# Side-chain changes in a minibinder against a PRC-barrel protein

A tryptophan, flanked by a tyrosine and a second tryptophan on an exposed loop, marks the site studied here. The target is a PRC-barrel domain-containing protein from Chloroflexales, possibly one domain of it, and the binder is a helical miniprotein of 67 residues. No binder here has been made or assayed, so all structures and binding effects are computed predictions.

Target sequence: MLLSLHATVYCHTTPCGVVSGVFFDRPSLRLTSILVQEQGLLAAERLVPVLAIDSVTDNTITLTITDDEFTECDPFSEPIEMYHLDPEPSTAIQLPLLRRHARVMASNGRIGRVSALHLDADWRIVAILLHRGYWWGSRDISIPIHLVATIDEFLVTLTVRRDEIASLAAKQ

Starting binder: SEEEKAIEIVKLIFRLAKEGGESAYVPIVPILLELEAAGILTAEQADSTRYGVADVIEEEKERRRKQ

Here is the predicted structure of the unmutated complex.
Amino acid sequence: MLLSLHATVYCHTTPCGVVSGVFFDRPSLRLTSILVQEQGLLAAERLVPVLAIDSVTDNTITLTITDDEFTECDPFSEPIEMYHLDPEPSTAIQLPLLRRHARVMASNGRIGRVSALHLDADWRIVAILLHRGYWWGSRDISIPIHLVATIDEFLVTLTVRRDEIASLAAKQ
Amino acid sequence: SEEEKAIEIVKLIFRLAKEGGESAYVPIVPILLELEAAGILTAEQADSTRYGVADVIEEEKERRRKQ
């Protein structure tokens, strides 16, 4: 199943936010929660357990909970410096969190940013989709999980070089 | 169309980033916020543009370093 890290989240039929990241169990790579950002300039982020997800479709997530229940989900607060080229976490603790637009680094340099995840039926990450350039006219590149060395909040590292990823993209 | 105008504005922003480098990034951020507030860009488009701009700046730095 494809989970867009910009998917619109619906509390039943009412939009309640947009995905901004995922929490996962590091040993298993199983998603445990999605991070959902409410609308607005100073919008709060909330942790929604994957058990509360009813369906995942193209760019849309439907929850089993109402907007009132959604506002009772645990809040998540992390100041992110928007005026710096690459965001840095405000804490020394490395959270088991992957955010949209996390930088993807091949072994020999930057390649793109995380846009989506491919998940199996058990919510395990089987591939990471990366994006380069404009939001129009570009296709995401699917990176199989076995080519991924580390997954962190703002950074995903690969075991392969940029030219190997370019060859992979050409076959897709 | 509205989408075509948004695309042309974003193309100009990417050009400014490529030419101006790191010093262009800080002024671009409030421009993207204003375009979002005005409804010209969606929140997703503004967010994606900001990160795309950062990537272009870093790619241009790498290209110049290899010359």
């Amino acid at each position: 199943m494809l989970l867009s890290l910009h998917a619109t989240v619906y509390c039943h039929t009412t939009p309640c936010g947009v995905v901004s990241g995922v929490f996962f169990d590091r040993p298993s790579l199983r998603l445990t929660s999605i991070l959902v950002q409410e609308q607005g300039l100073l919008a709060a982020e909330r942790l929604v357990p994957v058990l509360a997800i009813d369906s995942v479709t193209d760019n849309t997530i439907t929850l089993t909970i109402t907007d009132d229940e959604f506002t009772e989900c645990d809040p998540f607060s992390e100041p992110i410096e928007m005026y710096h080229l690459d965001p840095e976490p405000s804490t020394a603790i490395q959270l088991p969190l992957l955010r949209r637009h996390a930088r993807v680094m091949a072994s020999n340099g930057r390649i793109g940013r995380v846009s989506a995840l491919h998940l199996d039926a058990d919510w395990r990450i089987v591939a990471i989709l990366l994006h380069r350039g404009y939001w129009w006219g570009s296709r995401d590149i699917s990176i199989p999980i076995h080519l991924v060395a580390t997954i962190d909040e703002f950074l995903v590292t690969l075991t392969v070089r940029r030219d190997e990823i370019a060859s992979l993209a050409a076959k897709q | 169309s509205e989408e075509e105008k948004a695309i042309e504005i974003v193309k100009l922003i990417f050009r400014l980033a490529k030419e101006g480098g790191e010093s262009a990034y800080v002024p671009i951020v409030p421009i993207l916020l204003e375009l979002e507030a005005a409804g010209i860009l969606t929140a997703e488009q503004a967010d994606s543009t900001r990160y795309g701009v950062a990537d272009v700046i870093e790619e241009e730095k790498e290209r110049r370093r290899k010359q």

That tryptophan is the target's W135, and its loop faces binder helices 1 and 3. Helix 2 lies along a second target loop, M82 to L85, while helix 3 also passes a basic patch that includes the target's R100, R110 and R113. Each mutant is built from and compared with the reference, the best design so far.

## 1. R50T

The first change shortens R50, which extends from binder helix 3 to pack against the target's M82. The mutant is a poorer predicted binder and is set aside. T50 finds no lasting partner, and the binder's E22 and Y25 lose contacts along the same target loop. Arginine's long aliphatic stem probably helps seat this loop.

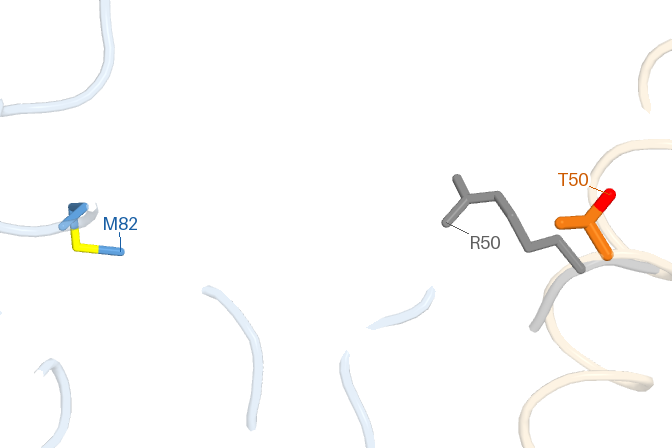
R50T beside target M82, with the old side chain in gray, the new one in orange and target residues in blue. Each close-up shows one of several predicted models, with close polar atoms joined by dashes; the discussion ignores those that don't recur across predictions.

## 2. G52Q

G52, in binder helix 3, has no side chain and no steady contact with the target. With glutamine here, computed binding goes up, and the mutant becomes the reference. Q52 hydrogen-bonds to the backbone of the target's G133 and W135 and packs against Y134 and W135, while helix 1 gains contacts with the tryptophans. The amide appears to fill a vacancy and satisfy exposed backbone groups.

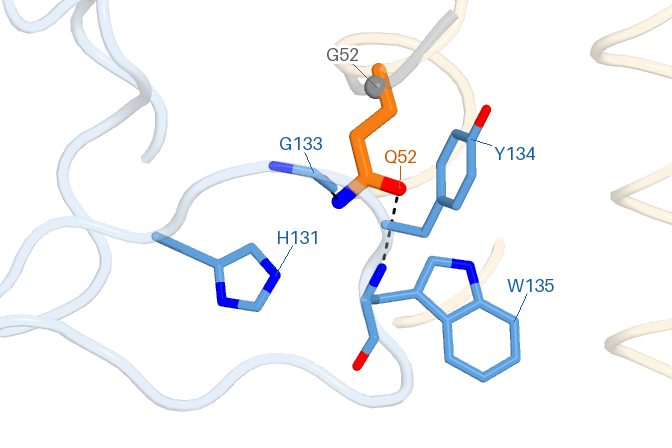
G52Q with target H131, G133, Y134 and W135.

## 3. T49I

In the reference, T49 of helix 3 hydrogen-bonds to the target's W135. The isoleucine mutant underperforms by a wide margin in silico and is dropped. I49 packs against W135 but has no hydroxyl, and despite some new contacts elsewhere, the binder's F14, E22 and Y25 each lose an interaction. A small, neutral polar group seems to suit this spot better than added hydrophobic bulk.

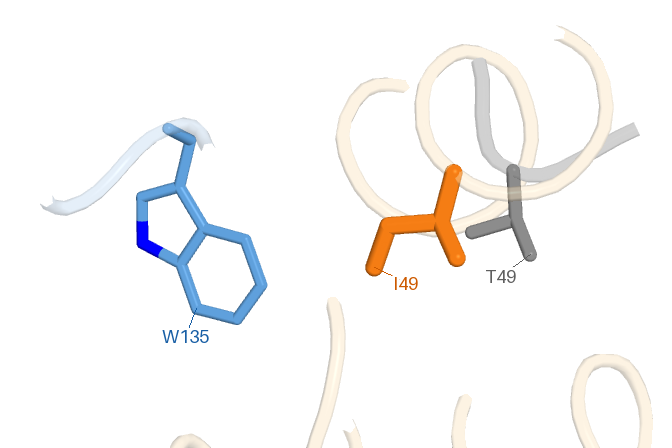
T49I against target W135.

## 4. V56L and I57R

Two helix 3 residues change together: V56, which only grazes the target's Y134, and I57, which rests on its L85. Computed binding falls sharply, so neither change is kept. Both new side chains lack steady contacts, and the binder's E22 and Y25 lose part of their hold. Arginine is plausibly a poor partner for leucine, though the pair cannot be separated.

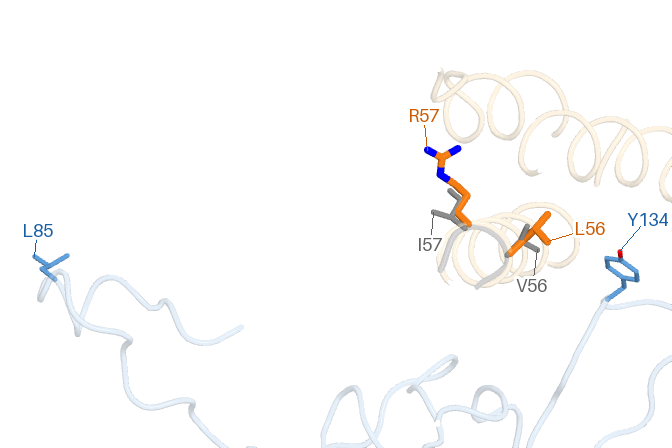
V56L and I57R near target L85 and Y134.

## 5. Y25I

Y25, on binder helix 2, lies across the target's Y83, H84 and L85 and hydrogen-bonds to the backbone of M82. Isoleucine makes a poorer predicted binder, and the tyrosine stays. I25 touches only L85, while the binder's V29 shifts from M82 and Y83 to L85. New hydrogen bonds from binder R50 to the loop backbone apparently cannot make up for the broad ring and its hydroxyl.

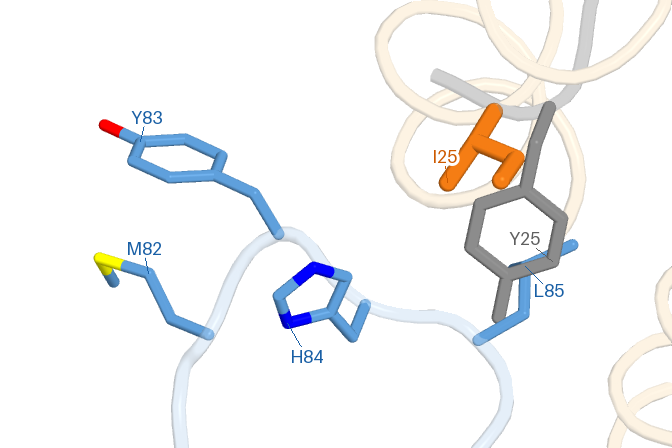
Y25I along target M82, Y83, H84 and L85.

## 6. E44H and T49D

This mutant alters binder E44, which packs on the target's H6, and T49, the hydrogen-bond partner of target W135. It is a far poorer predicted binder and is discarded. No reliable pose emerges, so its contacts are unknown. A charge beside the tryptophan could be costly, but the histidine may contribute too.

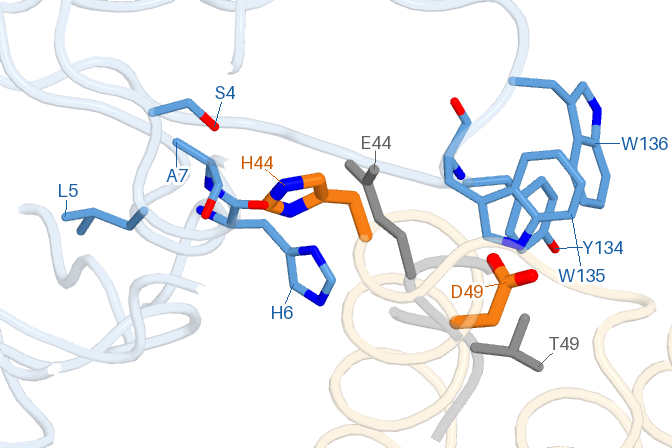
E44H and T49D, overlaid on the earlier pose, near target H6 and Y134 to W136.

## 7. E59Q

E59, late in binder helix 3, only brushes the target's R110 in the reference. Replacing its acid with an amide leaves computed binding about the same, and the reference stands. Q59 is equally peripheral, suggesting that the charge contributes little.

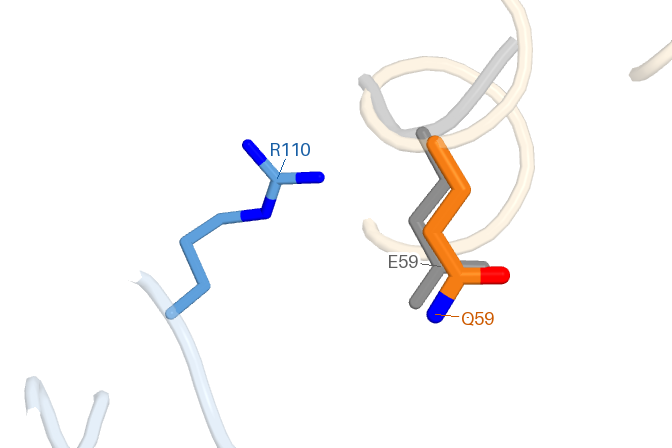
E59Q near target R110.

## 8. E22F and E59I

E22, on binder helix 2, packs against the target's L85. It becomes phenylalanine, while E59, at the fringe of target R110, becomes isoleucine. The mutant badly underperforms in silico and is not retained. Neither new residue holds a contact, and binder Y25 loses its hydrogen bond to M82 and its packing on Y83 and H84. That nearby disruption points toward E22F, without isolating it.

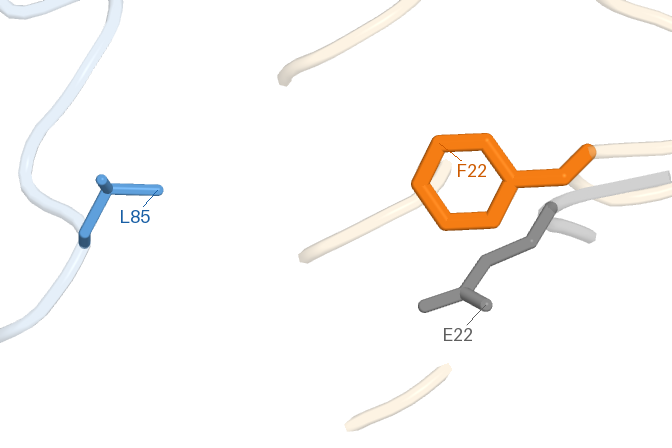
E22F beside target L85.

## 9. D55K

D55, in binder helix 3, forms salt bridges with the target's R103 and R113 and also packs on R113. With lysine in its place, computed binding goes down steeply, and the aspartate is kept. The mutant has no dependable pose. The likely cause is charge reversal, which turns attraction to the arginines into repulsion.

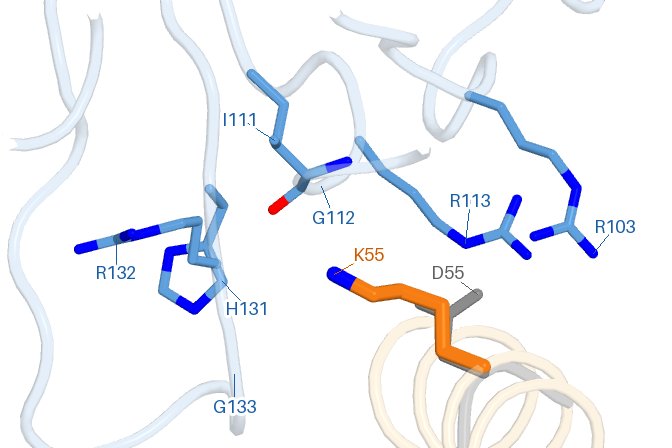
D55K, overlaid on the earlier pose, among target residues including R103, R113 and R132.

## 10. R50Y and Y51H

Binder R50 rests on the target's M82, and its neighbour Y51 on the target's H101 and R113. Changing both gives a much poorer predicted binder, which is abandoned. H51 keeps both partners and adds a hydrogen bond to R113 involving backbone, but Y50 loses M82, and binder E22 and Y25 shed contacts. The resemblance to R50T suggests that losing the arginine explains part of the decline.

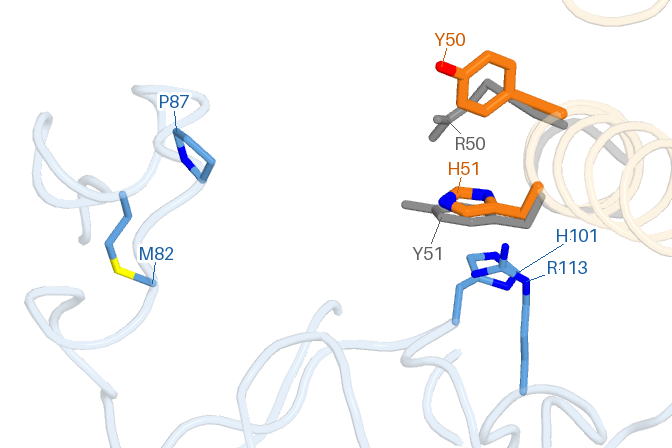
R50Y and Y51H with target M82, P87, H101 and R113.

## 11. F14R and D47A

F14, on binder helix 1, packs against the target's Y134 and W136. D47, on helix 3, forms a salt bridge with target R100 and a hydrogen bond with H101. Computed binding drops heavily when they become arginine and alanine, and both changes are rejected. No convincing pose remains. Aromatic packing and a charged anchor are removed at once, so either loss could be responsible.

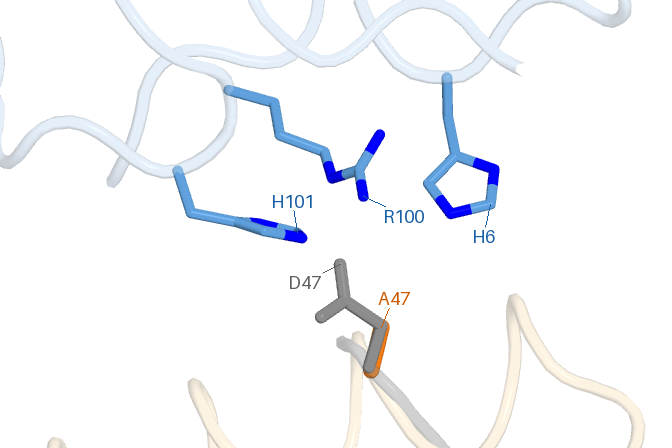
D47A, overlaid on the earlier pose, near target H6, R100 and H101.

## 12. E58Y

E58, in binder helix 3, makes salt bridges with the target's R103 and R110 but also lies near its acidic D86. A tyrosine here performs on a par with the reference in silico and is not adopted. Y58 packs on R110, while binder I57 and E62 lose contacts. New packing and relief from repulsion may offset the lost salt bridges.

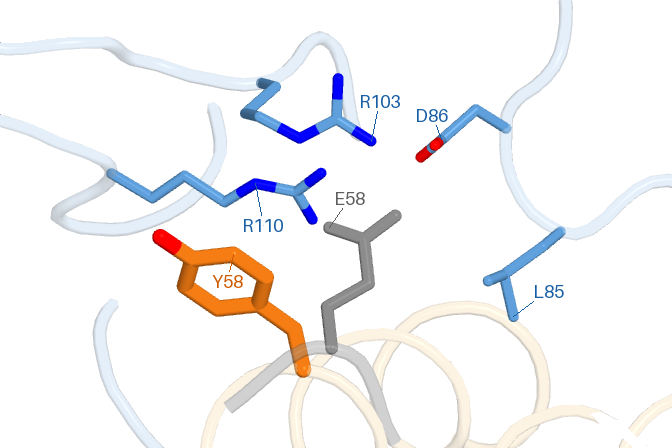
E58Y among target L85, D86, R103 and R110.

## 13. E58Q

The same glutamate, between the target's arginines and D86, now becomes glutamine. Computed binding is essentially unchanged, and the reference remains. Q58 packs on R110, as the tyrosine does. Together these mutants suggest that charge is dispensable here, perhaps because attraction and repulsion roughly cancel.

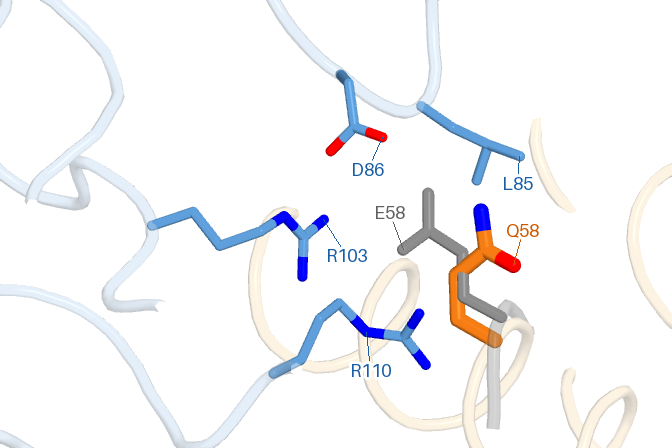
E58Q among target L85, D86, R103 and R110.

## 14. D47E

This change lengthens binder D47, the partner of the target's R100 and H101, by a methylene group. The result is a better predicted binder and the new reference. E47 preserves the salt bridge and hydrogen bond and now also packs against both residues. Its extra reach probably allows a closer fit without sacrificing the charge.

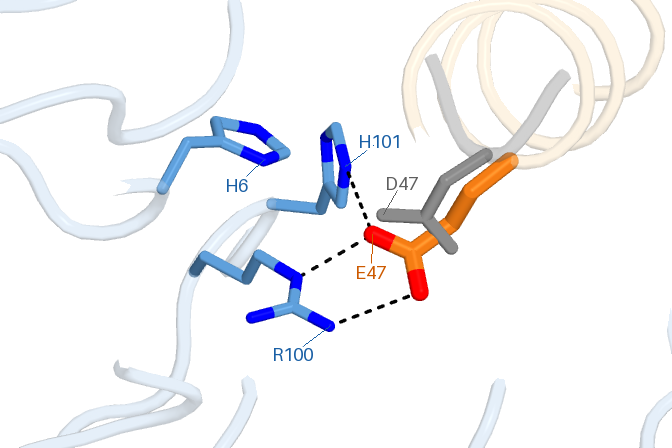
D47E with target H6, R100 and H101.

## 15. V10A and E44D

Two binder side chains shrink: V10 on helix 1, which packs on the target's W136, and E44 on helix 3, which packs on its H6. The mutant outperforms the reference in silico, and both changes are carried forward. A10 touches both W135 and W136, and D44 adds a hydrogen bond to H6, although binder D55 loses its salt bridge with R103. Shorter side chains may let the surfaces settle closer, but neither change can be credited alone.

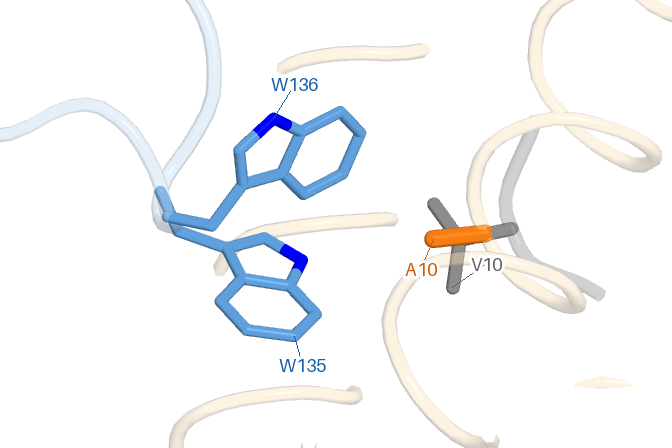
V10A against target W135 and W136.

## 16. E22G

Here binder E22, which leans on the target's L85, loses its side chain entirely. The glycine mutant is a far poorer predicted binder and goes no further. Its pose cannot be placed with confidence. Glycine removes the packing and may loosen helix 2; since the phenylalanine mutant also loses this contact, glutamate's flexible stem may be what fits.

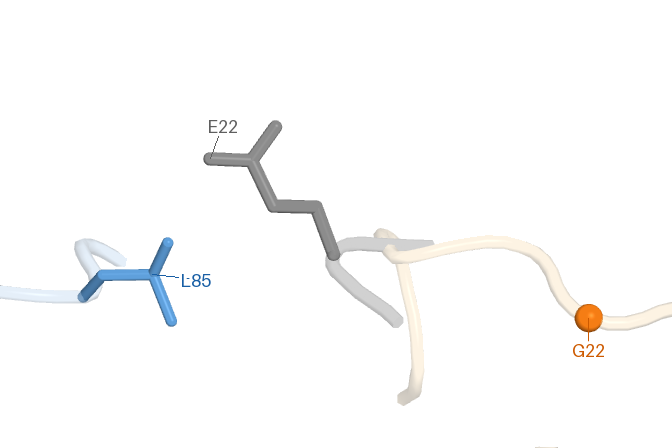
E22G, overlaid on the earlier pose, beside target L85.

## 17. E59M

Binder E59, still at the margin of the target's R110, becomes methionine. Computed binding holds roughly level, and the change is not taken up. M59 also makes only glancing contact, consistent with a position largely outside the interface.

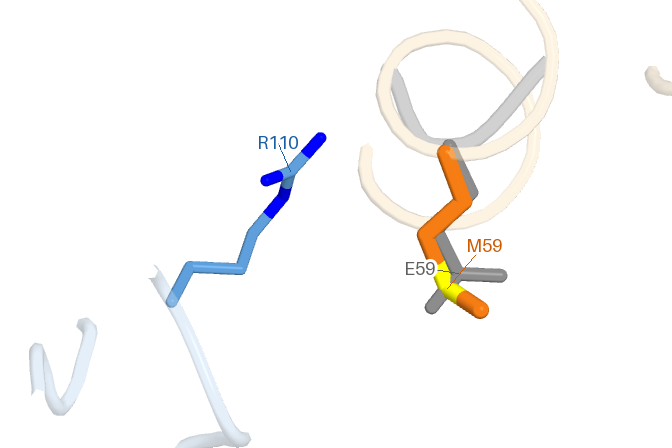
E59M near target R110.

## 18. Y25P and V26I

Binder Y25 now hydrogen-bonds to the backbone of the target's M82 and H84 and covers Y83 to L85, while V26 packs on Y83. With proline and isoleucine in their places, the mutant underperforms severely in silico and is set aside. It yields no trustworthy pose. Proline removes the ring and hydroxyl and may distort helix 2, a likely explanation given Y25I, although V26I is not examined alone.

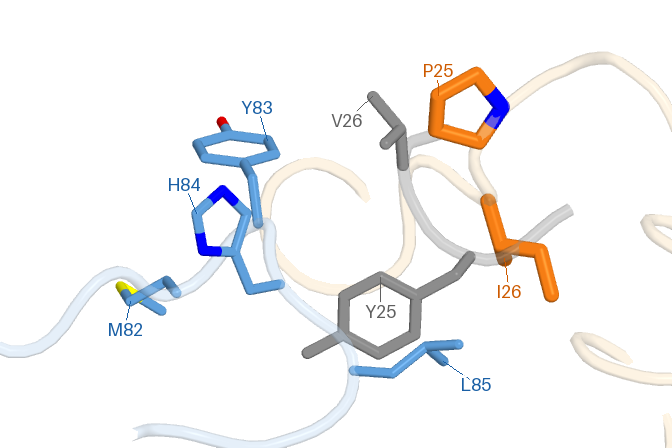
Y25P and V26I, overlaid on the earlier pose, along target M82 to L85.

## The overall best design

The best design comes from mutant 15 and carries V10A, E44D, D47E and G52Q. It is a far better predicted binder than the starting design, and its interface is modelled with confidence.

Final binder: SEEEKAIEIAKLIFRLAKEGGESAYVPIVPILLELEAAGILTADQAESTRYQVADVIEEEKERRRKQ

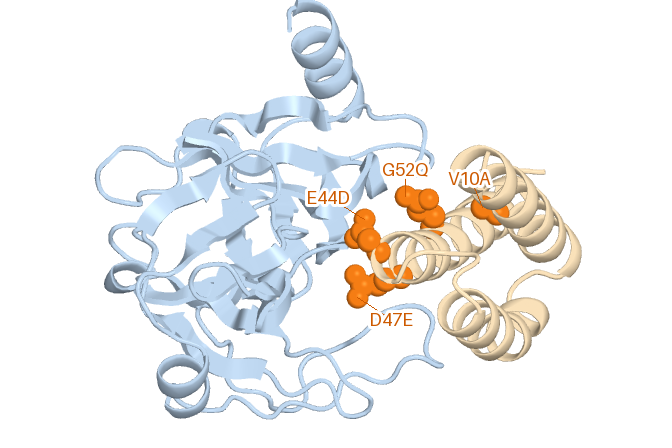
The final complex, with the target in pale blue, the binder in pale orange and the side chains that differ from the start as orange spheres.

## What the target wants from a binder

At the target's aromatic loop, the predictions favor packing combined with neutral hydrogen bonding. Binder I7, A10, K11 and F14 cover the rings, T49 offers a hydroxyl to W135, and Q52 reaches the loop backbone. Alanine at 10 is favored together with aspartate at 44, which meets target H6.

Along the target's M82 to L85, they favor tyrosine at binder position 25, supported by the stems of E22 and R50 and the hydrophobic V26, V29 and I57. Contacts here are lost in many of the poorer predicted binders, even when the change lies elsewhere.

At the basic patch, they favor acids in specific places: glutamate at binder position 47 for target R100 and H101, and aspartate at 55 for R113, with binder Y51 packed between. Positions 58 and 59 tolerate the neutral residues tried there singly.

The predictions argue against a positive charge at 55, hydrophobic bulk in place of the hydroxyl at 49, glycine at 22, and giving up the tyrosine at 25 or the arginine at 50.